# A nanobody on the helical face of RidA

The surface that this nanobody covered on its target, the enamine deaminase RidA from a Rhodospirillaceae bacterium, was mostly helical. It ran from a loop bearing leucine and proline, along a helix dotted with alanines and charged side chains, to an acidic patch.

Target sequence: MFDPMNPEGVAPPARKYIHTMTVPSGYKLLSISGQVGTLPDGSIPDGIEAQTEAAWANCLKCLEAHDMGMENVYKVVQYLTDPRHRDAHFAIRDRYLGDHNPTSTLLFISALAQPEMLVEVEVFAAGPQ

Starting nanobody: EVQLQASGGGLVQAGGSLRLSCAASGSIYDIIRMAWYRQSPGKERELVAKSAEGKTRYADSVKGRFTISNDAAKNTVDLQMNSLKPEDTAVYYCNALPFVLERGTYYVLDVWGQGTQVTVSS

The two are predicted to dock like this:
Amino acid sequence: MFDPMNPEGVAPPARKYIHTMTVPSGYKLLSISGQVGTLPDGSIPDGIEAQTEAAWANCLKCLEAHDMGMENVYKVVQYLTDPRHRDAHFAIRDRYLGDHNPTSTLLFISALAQPEMLVEVEVFAAGPQ
Amino acid sequence: EVQLQASGGGLVQAGGSLRLSCAASGSIYDIIRMAWYRQSPGKERELVAKSAEGKTRYADSVKGRFTISNDAAKNTVDLQMNSLKPEDTAVYYCNALPFVLERGTYYVLDVWGQGTQVTVSS
């Protein structure tokens, strides 16, 4: 769908992602605001596992609202507040992405909008009109 | 833990109508998407209709004839099939993406029903 490629002159990815993707001309583009680990009632559950599940479920809801799925994702940006949370986040992310490898950025930052927020996931997607 | 039960299939003459129903049971916090797929002999399973976040999508071959509707309170999705054609003969499967809460853990499942036969005679 997005012509995924790892250019020969760039070291191969160390994790489950791809270096480059292109979006074909005429595709509908979907930008999803960063999703934090809020449940449908607005509450934030304790711990990185529950928050990561909620964040990715929220991304999936946004995709489904536009007739898209994870196969339409060409880029993810991930924000964590604690490097110790990385592996738990990746395990959950990999379950949502399945065999799909979008381009990826992960950052460790000092804080999100509220102190209890541990993770935020920003998704960029595209699909045929 | 989550199960989908489909019903309403059967034999109908061309031009007739059927209503399929699918009920989700189990520990469901929310349902992200519900859908109907069908599979004819010798063909791949194809999307018929889906409903997610108040939006619906239909396969081109059924637009204007089929209507998907869901009841979030009952965790059900129905497919009203009008002006049926022999080409609509297939096993119809309901599918859902429930958001599940079990023992303090939240996760999404991809769940399929058993299928119900729809046969349209000419």

All structures here were computed, and the outcomes reflect predicted interface quality rather than measured affinity. Residues are numbered sequentially along each chain, without an antibody numbering scheme.

At the start, the nanobody's CDR1 loop lay across the helix, CDR2 faced the acidic patch at target Glu64 and Asp67, and CDR3 covered target Leu39, Ala57 and Tyr96. Each variant was made from, and compared with, the best design so far.

## CDR3 and the target's Leu39–Pro40 loop

The first variant combined p.Tyr106Arg and p.Val108Pro in CDR3, and ranked far worse. Tyr106 had rested on target Leu39, and Val108 on target Ala57 and Tyr96. No reliable pose emerged. A charge beside leucine or a backbone constrained by proline could each have been responsible.

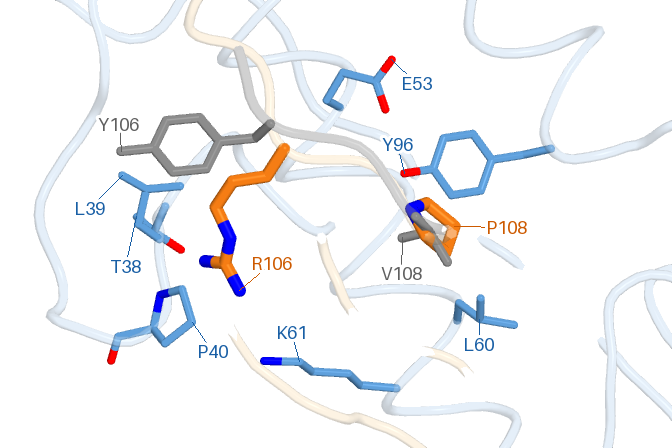
Replacements p.Tyr106Arg and p.Val108Pro laid onto the earlier pose near target Leu39 and Tyr96, with old side chains gray, new ones orange and target residues blue. Only one of the repeated predictions is pictured each time, with dashes for its possible hydrogen bonds; the discussion ignores those that don't recur across predictions.

Pairing p.Lys55Gly in CDR2 with p.Tyr106Ser was predicted to impair binding severely. Lys55 had only grazed target Ala65 and His66, and the variant could not be placed with confidence. Serine may have left target Leu39 uncovered, though glycine could also have loosened CDR2.

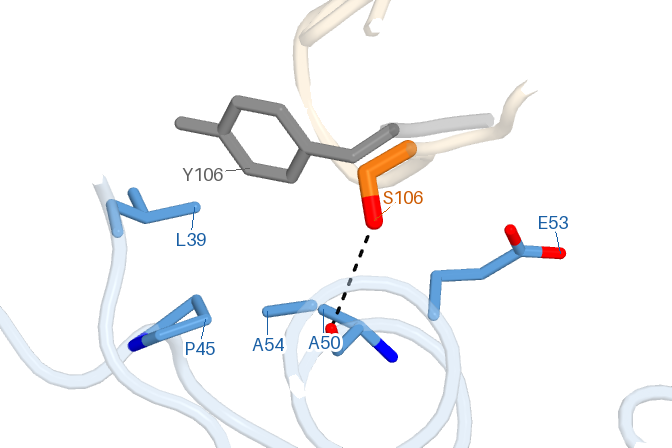
Replacement p.Tyr106Ser beside target Leu39, Pro45 and Ala50.

On its own, p.Tyr106Lys was predicted to destabilize the complex greatly. Changing this position was enough to leave the pose uncertain, which suggested that a flexible, charged chain was a poor substitute for a broad ring against target Leu39.

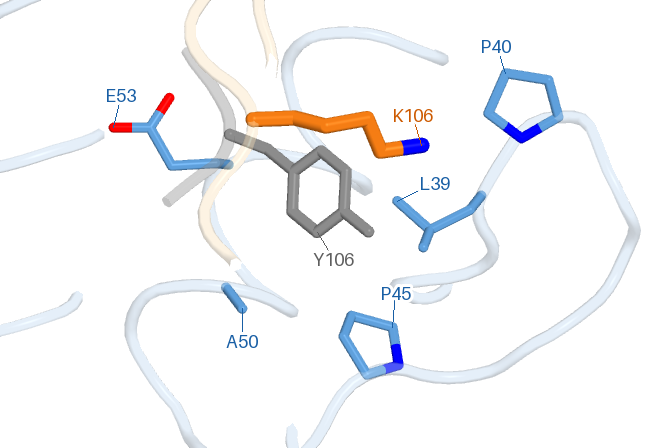
Replacement p.Tyr106Lys laid onto the earlier pose near target Leu39 and Pro45.

## CDR1 and CDR2 along the charged end of the helix

With p.Tyr29Ser in CDR1 and p.Lys55Leu in CDR2, the nanobody was expected to be a much weaker binder. Tyr29 had lain against target Pro40, and serine offers little nonpolar surface for that job. Without a dependable structure, however, neither replacement could be singled out.

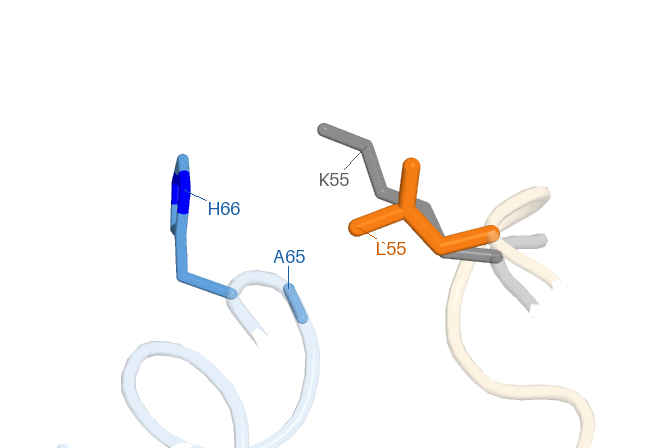
Replacement p.Lys55Leu beside target Ala65 and His66.

The combination of p.Tyr29Thr and p.Lys50Arg ranked about the same and was not kept. Thr29 only brushed target Pro40. In CDR2, Arg50 preserved the salt bridges to target Glu64 and Asp67 and added a hydrogen bond to the Glu64 backbone, while binder Leu97 settled against that glutamate. Gains and losses may have cancelled.

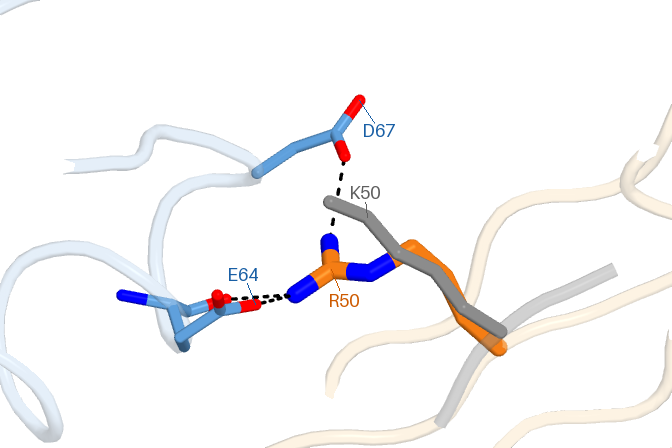
Replacement p.Lys50Arg beside target Glu64 and Asp67.

Together, p.Asp30Ala in CDR1 and p.Tyr107Leu in CDR3 were predicted to be very damaging. Asp30 had formed a salt bridge with target Lys61, whereas Tyr107 had skimmed target Glu53, Arg95 and Tyr96. Losing the charge pair was a plausible cause, but no trustworthy pose was available to support it.

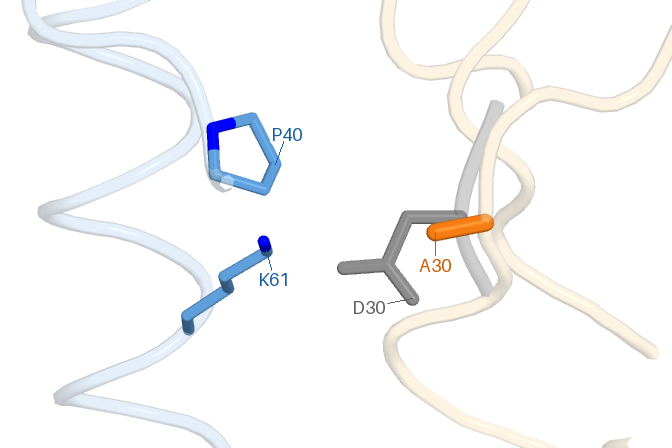
Replacement p.Asp30Ala laid onto the earlier pose near target Pro40 and Lys61.

The CDR2 replacement p.Glu53Gln was predicted to improve binding greatly, giving a new best design so far. Glutamine kept the contact with target Ala65 and also reached target Lys61, while binder Tyr106 gained target Ala50. Removing a negative charge near the acidic patch probably eased repulsion with little change in shape.

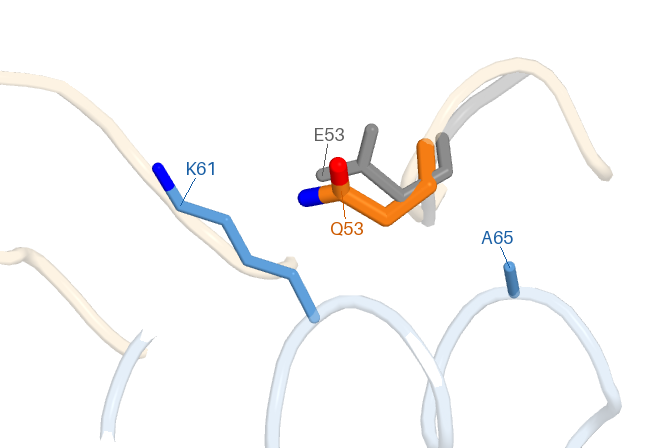
Replacement p.Glu53Gln beside target Lys61 and Ala65.

Also in CDR2, p.Arg57Lys was predicted to be tolerated, with no clear gain, and was not retained. Lysine lay against target Asp67 and formed a salt bridge just as arginine had, so either positive side chain seemed sufficient.

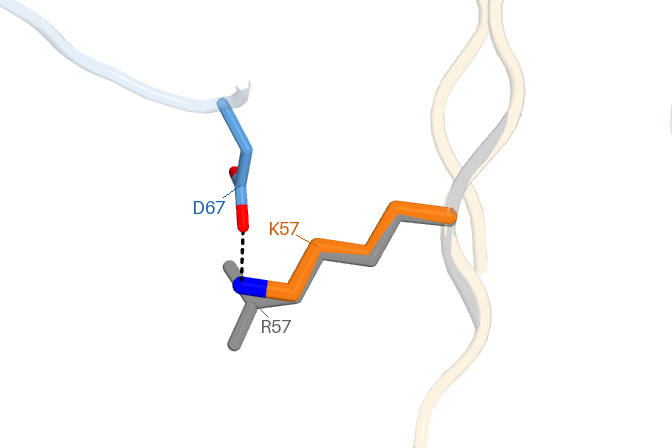
Replacement p.Arg57Lys beside target Asp67.

When p.Arg57Lys came with p.Tyr107Gln, the variant ranked better, and both were carried forward. The bridge to target Asp67 persisted, while Gln107 stayed loosely against target Glu53 and Arg95 and no longer reached Tyr96. Because Lys57 alone had been neutral, the gain pointed to Gln107, at least in this pairing, although its faint contacts did not explain why.

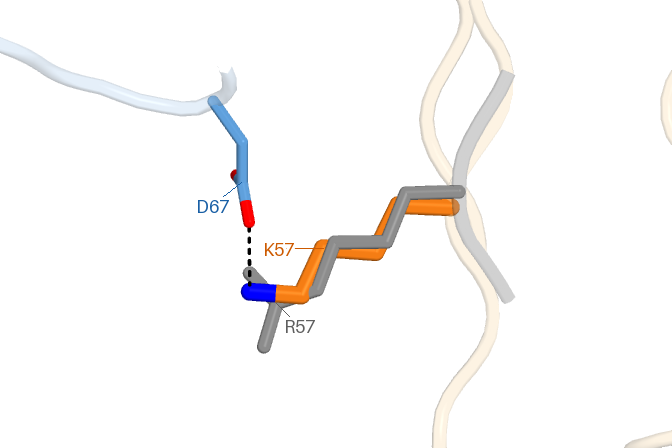
Replacement p.Arg57Lys in the paired variant, with target Asp67.

A CDR1 variant carrying p.Tyr29Trp and p.Arg33Gln was predicted to destabilize the complex severely, and its pose was unresolved. Glutamine could not reproduce the salt bridge from Arg33 to target Glu64, and tryptophan may have crowded target Pro40. Their effects could not be separated.

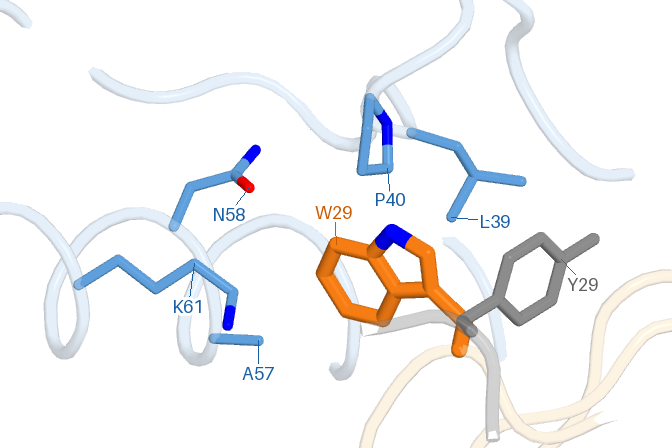
Replacement p.Tyr29Trp near target Leu39, Pro40 and Lys61.

## The middle of the helix, from target Ala57 to Glu64

In CDR3, p.Phe99Leu gave what was expected to be a weaker binder. Phenylalanine had spanned target Leu39, Pro40 and Ala57, but leucine made only glancing contact with the latter two. Being hydrophobic was apparently not enough without the ring's reach.

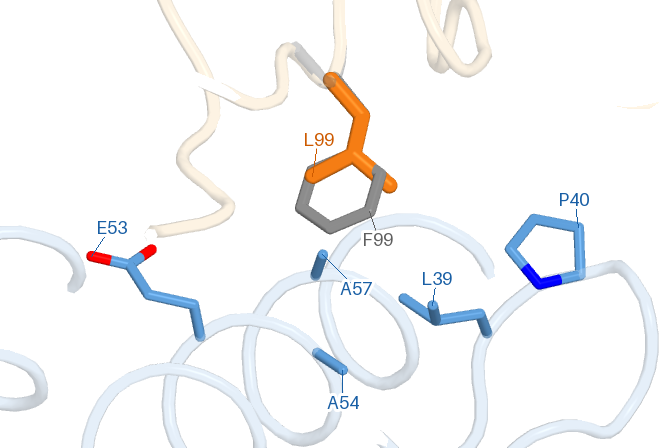
Replacement p.Phe99Leu among target Leu39, Pro40 and Ala57.

Introducing p.Asp30Lys with p.Phe99Glu produced a variant that ranked far worse. It had no convincing pose, but chemistry suggested two problems. Lys30 put a positive charge where aspartate had paired with target Lys61, and Glu99 brought a carboxylate to the nonpolar patch that phenylalanine had covered.

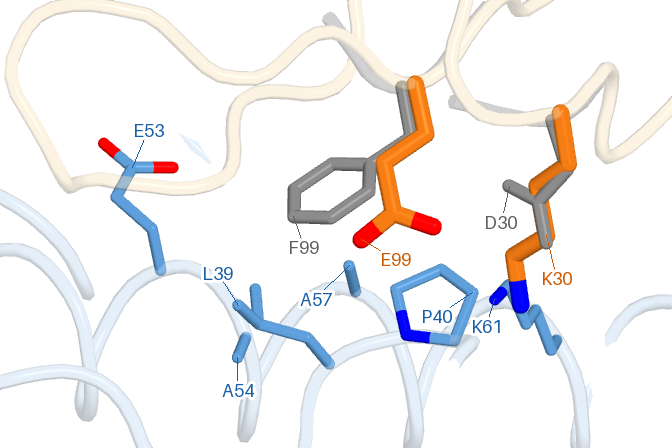
Replacements p.Asp30Lys and p.Phe99Glu laid onto the earlier pose near target Pro40, Ala57 and Lys61.

The CDR3 replacement p.Val108Leu was predicted to impair binding. Leucine held on to target Tyr96 but lost Ala57. Elsewhere, binder Ile32 shifted from target Glu64 to Ala57, binder Phe99 traded target Pro40 for Glu53, and binder Ala52 lost target Glu64. The longer side chain seemed to alter how the whole nanobody sat.

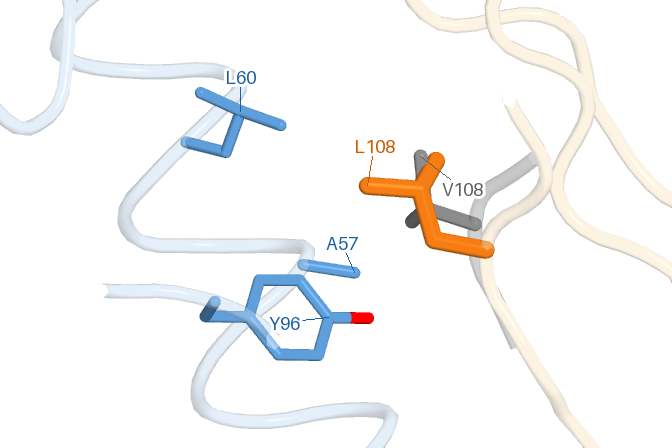
Replacement p.Val108Leu beside target Ala57, Leu60 and Tyr96.

Combining p.Arg33Trp and p.Lys57His was predicted to be highly damaging. The old side chains had formed salt bridges with target Glu64 and Asp67, respectively. The new arrangement remained uncertain, but neutral tryptophan and mostly uncharged histidine would probably complement those acids poorly.

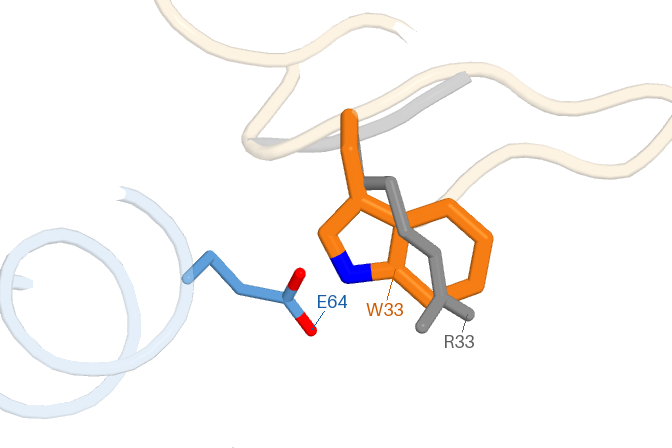
Replacement p.Arg33Trp laid onto the earlier pose near target Glu64.

A much weaker binder was expected from p.Leu97Arg with p.Phe99His, both in CDR3. Position 97 stayed in marginal contact with target Leu60, while His99 merely grazed target Ala57 and Lys61. Binder Asp30, Ala52 and Tyr106 also lost contacts, although Gln107 moved against target Glu53. The more polar ring, the added charge or both may have been at fault.

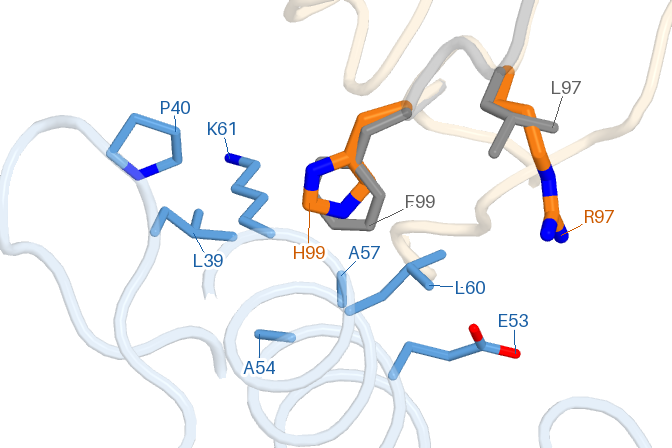
Replacements p.Leu97Arg and p.Phe99His near target Ala57, Leu60 and Lys61.

The variant with p.Ile32Phe in CDR1 and p.Tyr106Met in CDR3 ranked far worse. Phe32 exchanged target Glu64 for Ala57, and Met106 kept target Leu39 but lost Ala50 and Glu53. CDR2 gained hydrogen bonds to the target backbone, yet binder Lys50 lost its bridge to target Glu64 and binder Phe99 left target Leu39. Either replacement could have disturbed the fit.

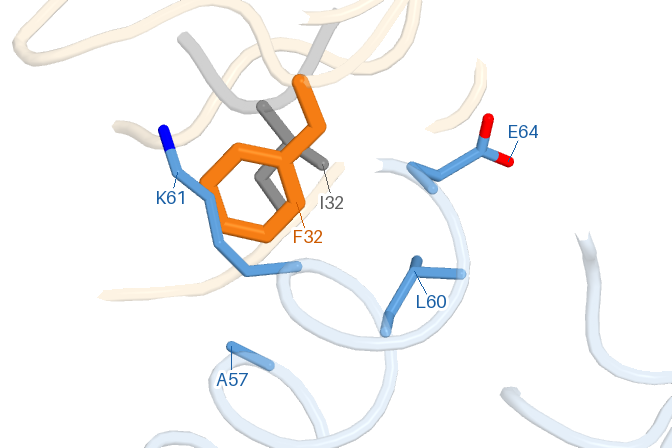
Replacement p.Ile32Phe beside target Ala57, Leu60, Lys61 and Glu64.

## The rim of the interface

Alone, p.Thr105Ile in CDR3 was predicted to leave binding about unchanged and was set aside. Neither side chain made a lasting contact with the target, which probably explained the indifference.

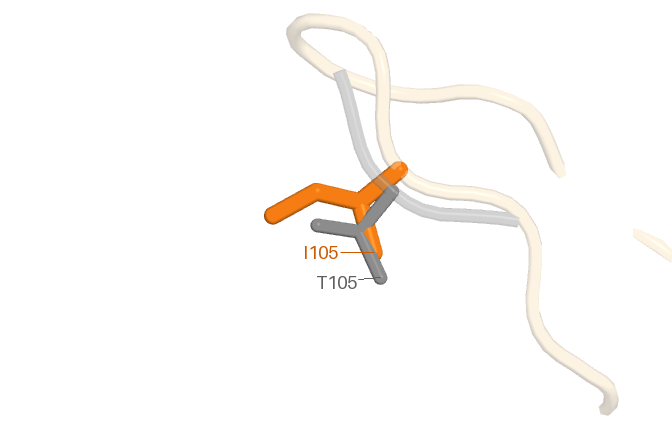
Replacement p.Thr105Ile, with no target residue close enough to draw.

Joining p.Tyr29Val to p.Thr105Ile was predicted to be advantageous, and both were kept. Valine sat against target Pro40 as tyrosine had, while Ile105 still had no steady partner. The neutral result for Ile105 alone implicated Val29, perhaps with help from the pairing. A compact nonpolar group may suit proline, though the contacts at these positions showed no clear reason for the gain.

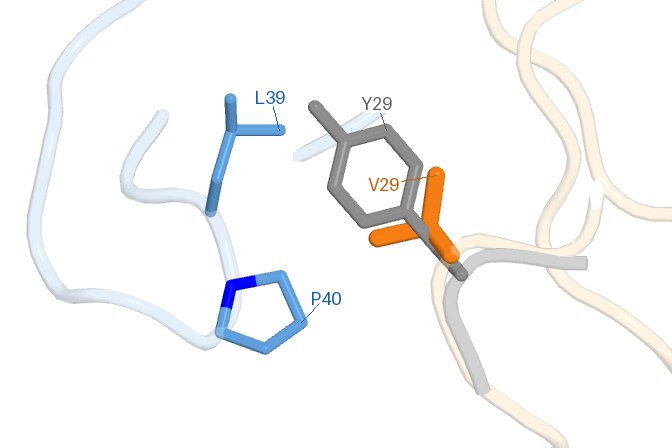
Replacement p.Tyr29Val beside target Leu39 and Pro40.

## The whole interface

That variant was the best overall, carrying p.Tyr29Val, p.Glu53Gln, p.Arg57Lys, p.Thr105Ile and p.Tyr107Gln. It ranked far better than the starting nanobody, and its interface was predicted with confidence.

Final nanobody: EVQLQASGGGLVQAGGSLRLSCAASGSIVDIIRMAWYRQSPGKERELVAKSAQGKTKYADSVKGRFTISNDAAKNTVDLQMNSLKPEDTAVYYCNALPFVLERGIYQVLDVWGQGTQVTVSS

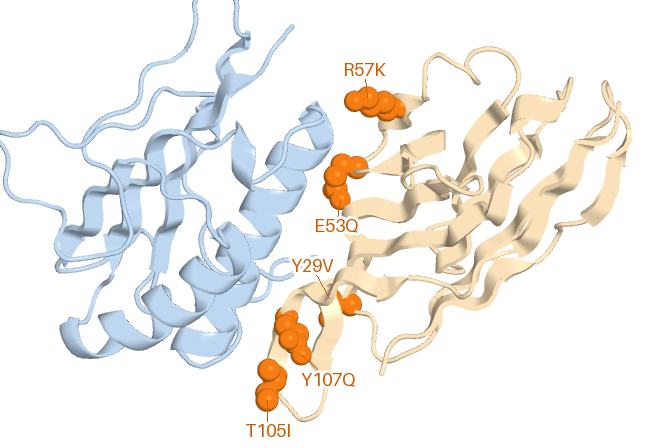
The final complex, with the target pale blue, the binder pale orange and side chains that differ from the start as orange spheres.

Over the target's nonpolar patch around Leu39 and Ala57, the predictions favored aromatic rings at binder positions 99 and 106 and a compact valine at 108. Along the helix, they favored designs that kept binder Ile32 against target Leu60 and binder Asp30 opposite target Lys61. At the acidic patch, the preferred binder had positive side chains at 33, 50 and 57 and neutral glutamine at 53. At the rim, it carried Val29 and Gln107.

Single replacements argued against glutamate at binder position 53, leucine at 99 or 108, and lysine at 106. Removing the salt bridges or putting charge at 97 or 99 also looked worth avoiding, though those predictions came only from paired replacements.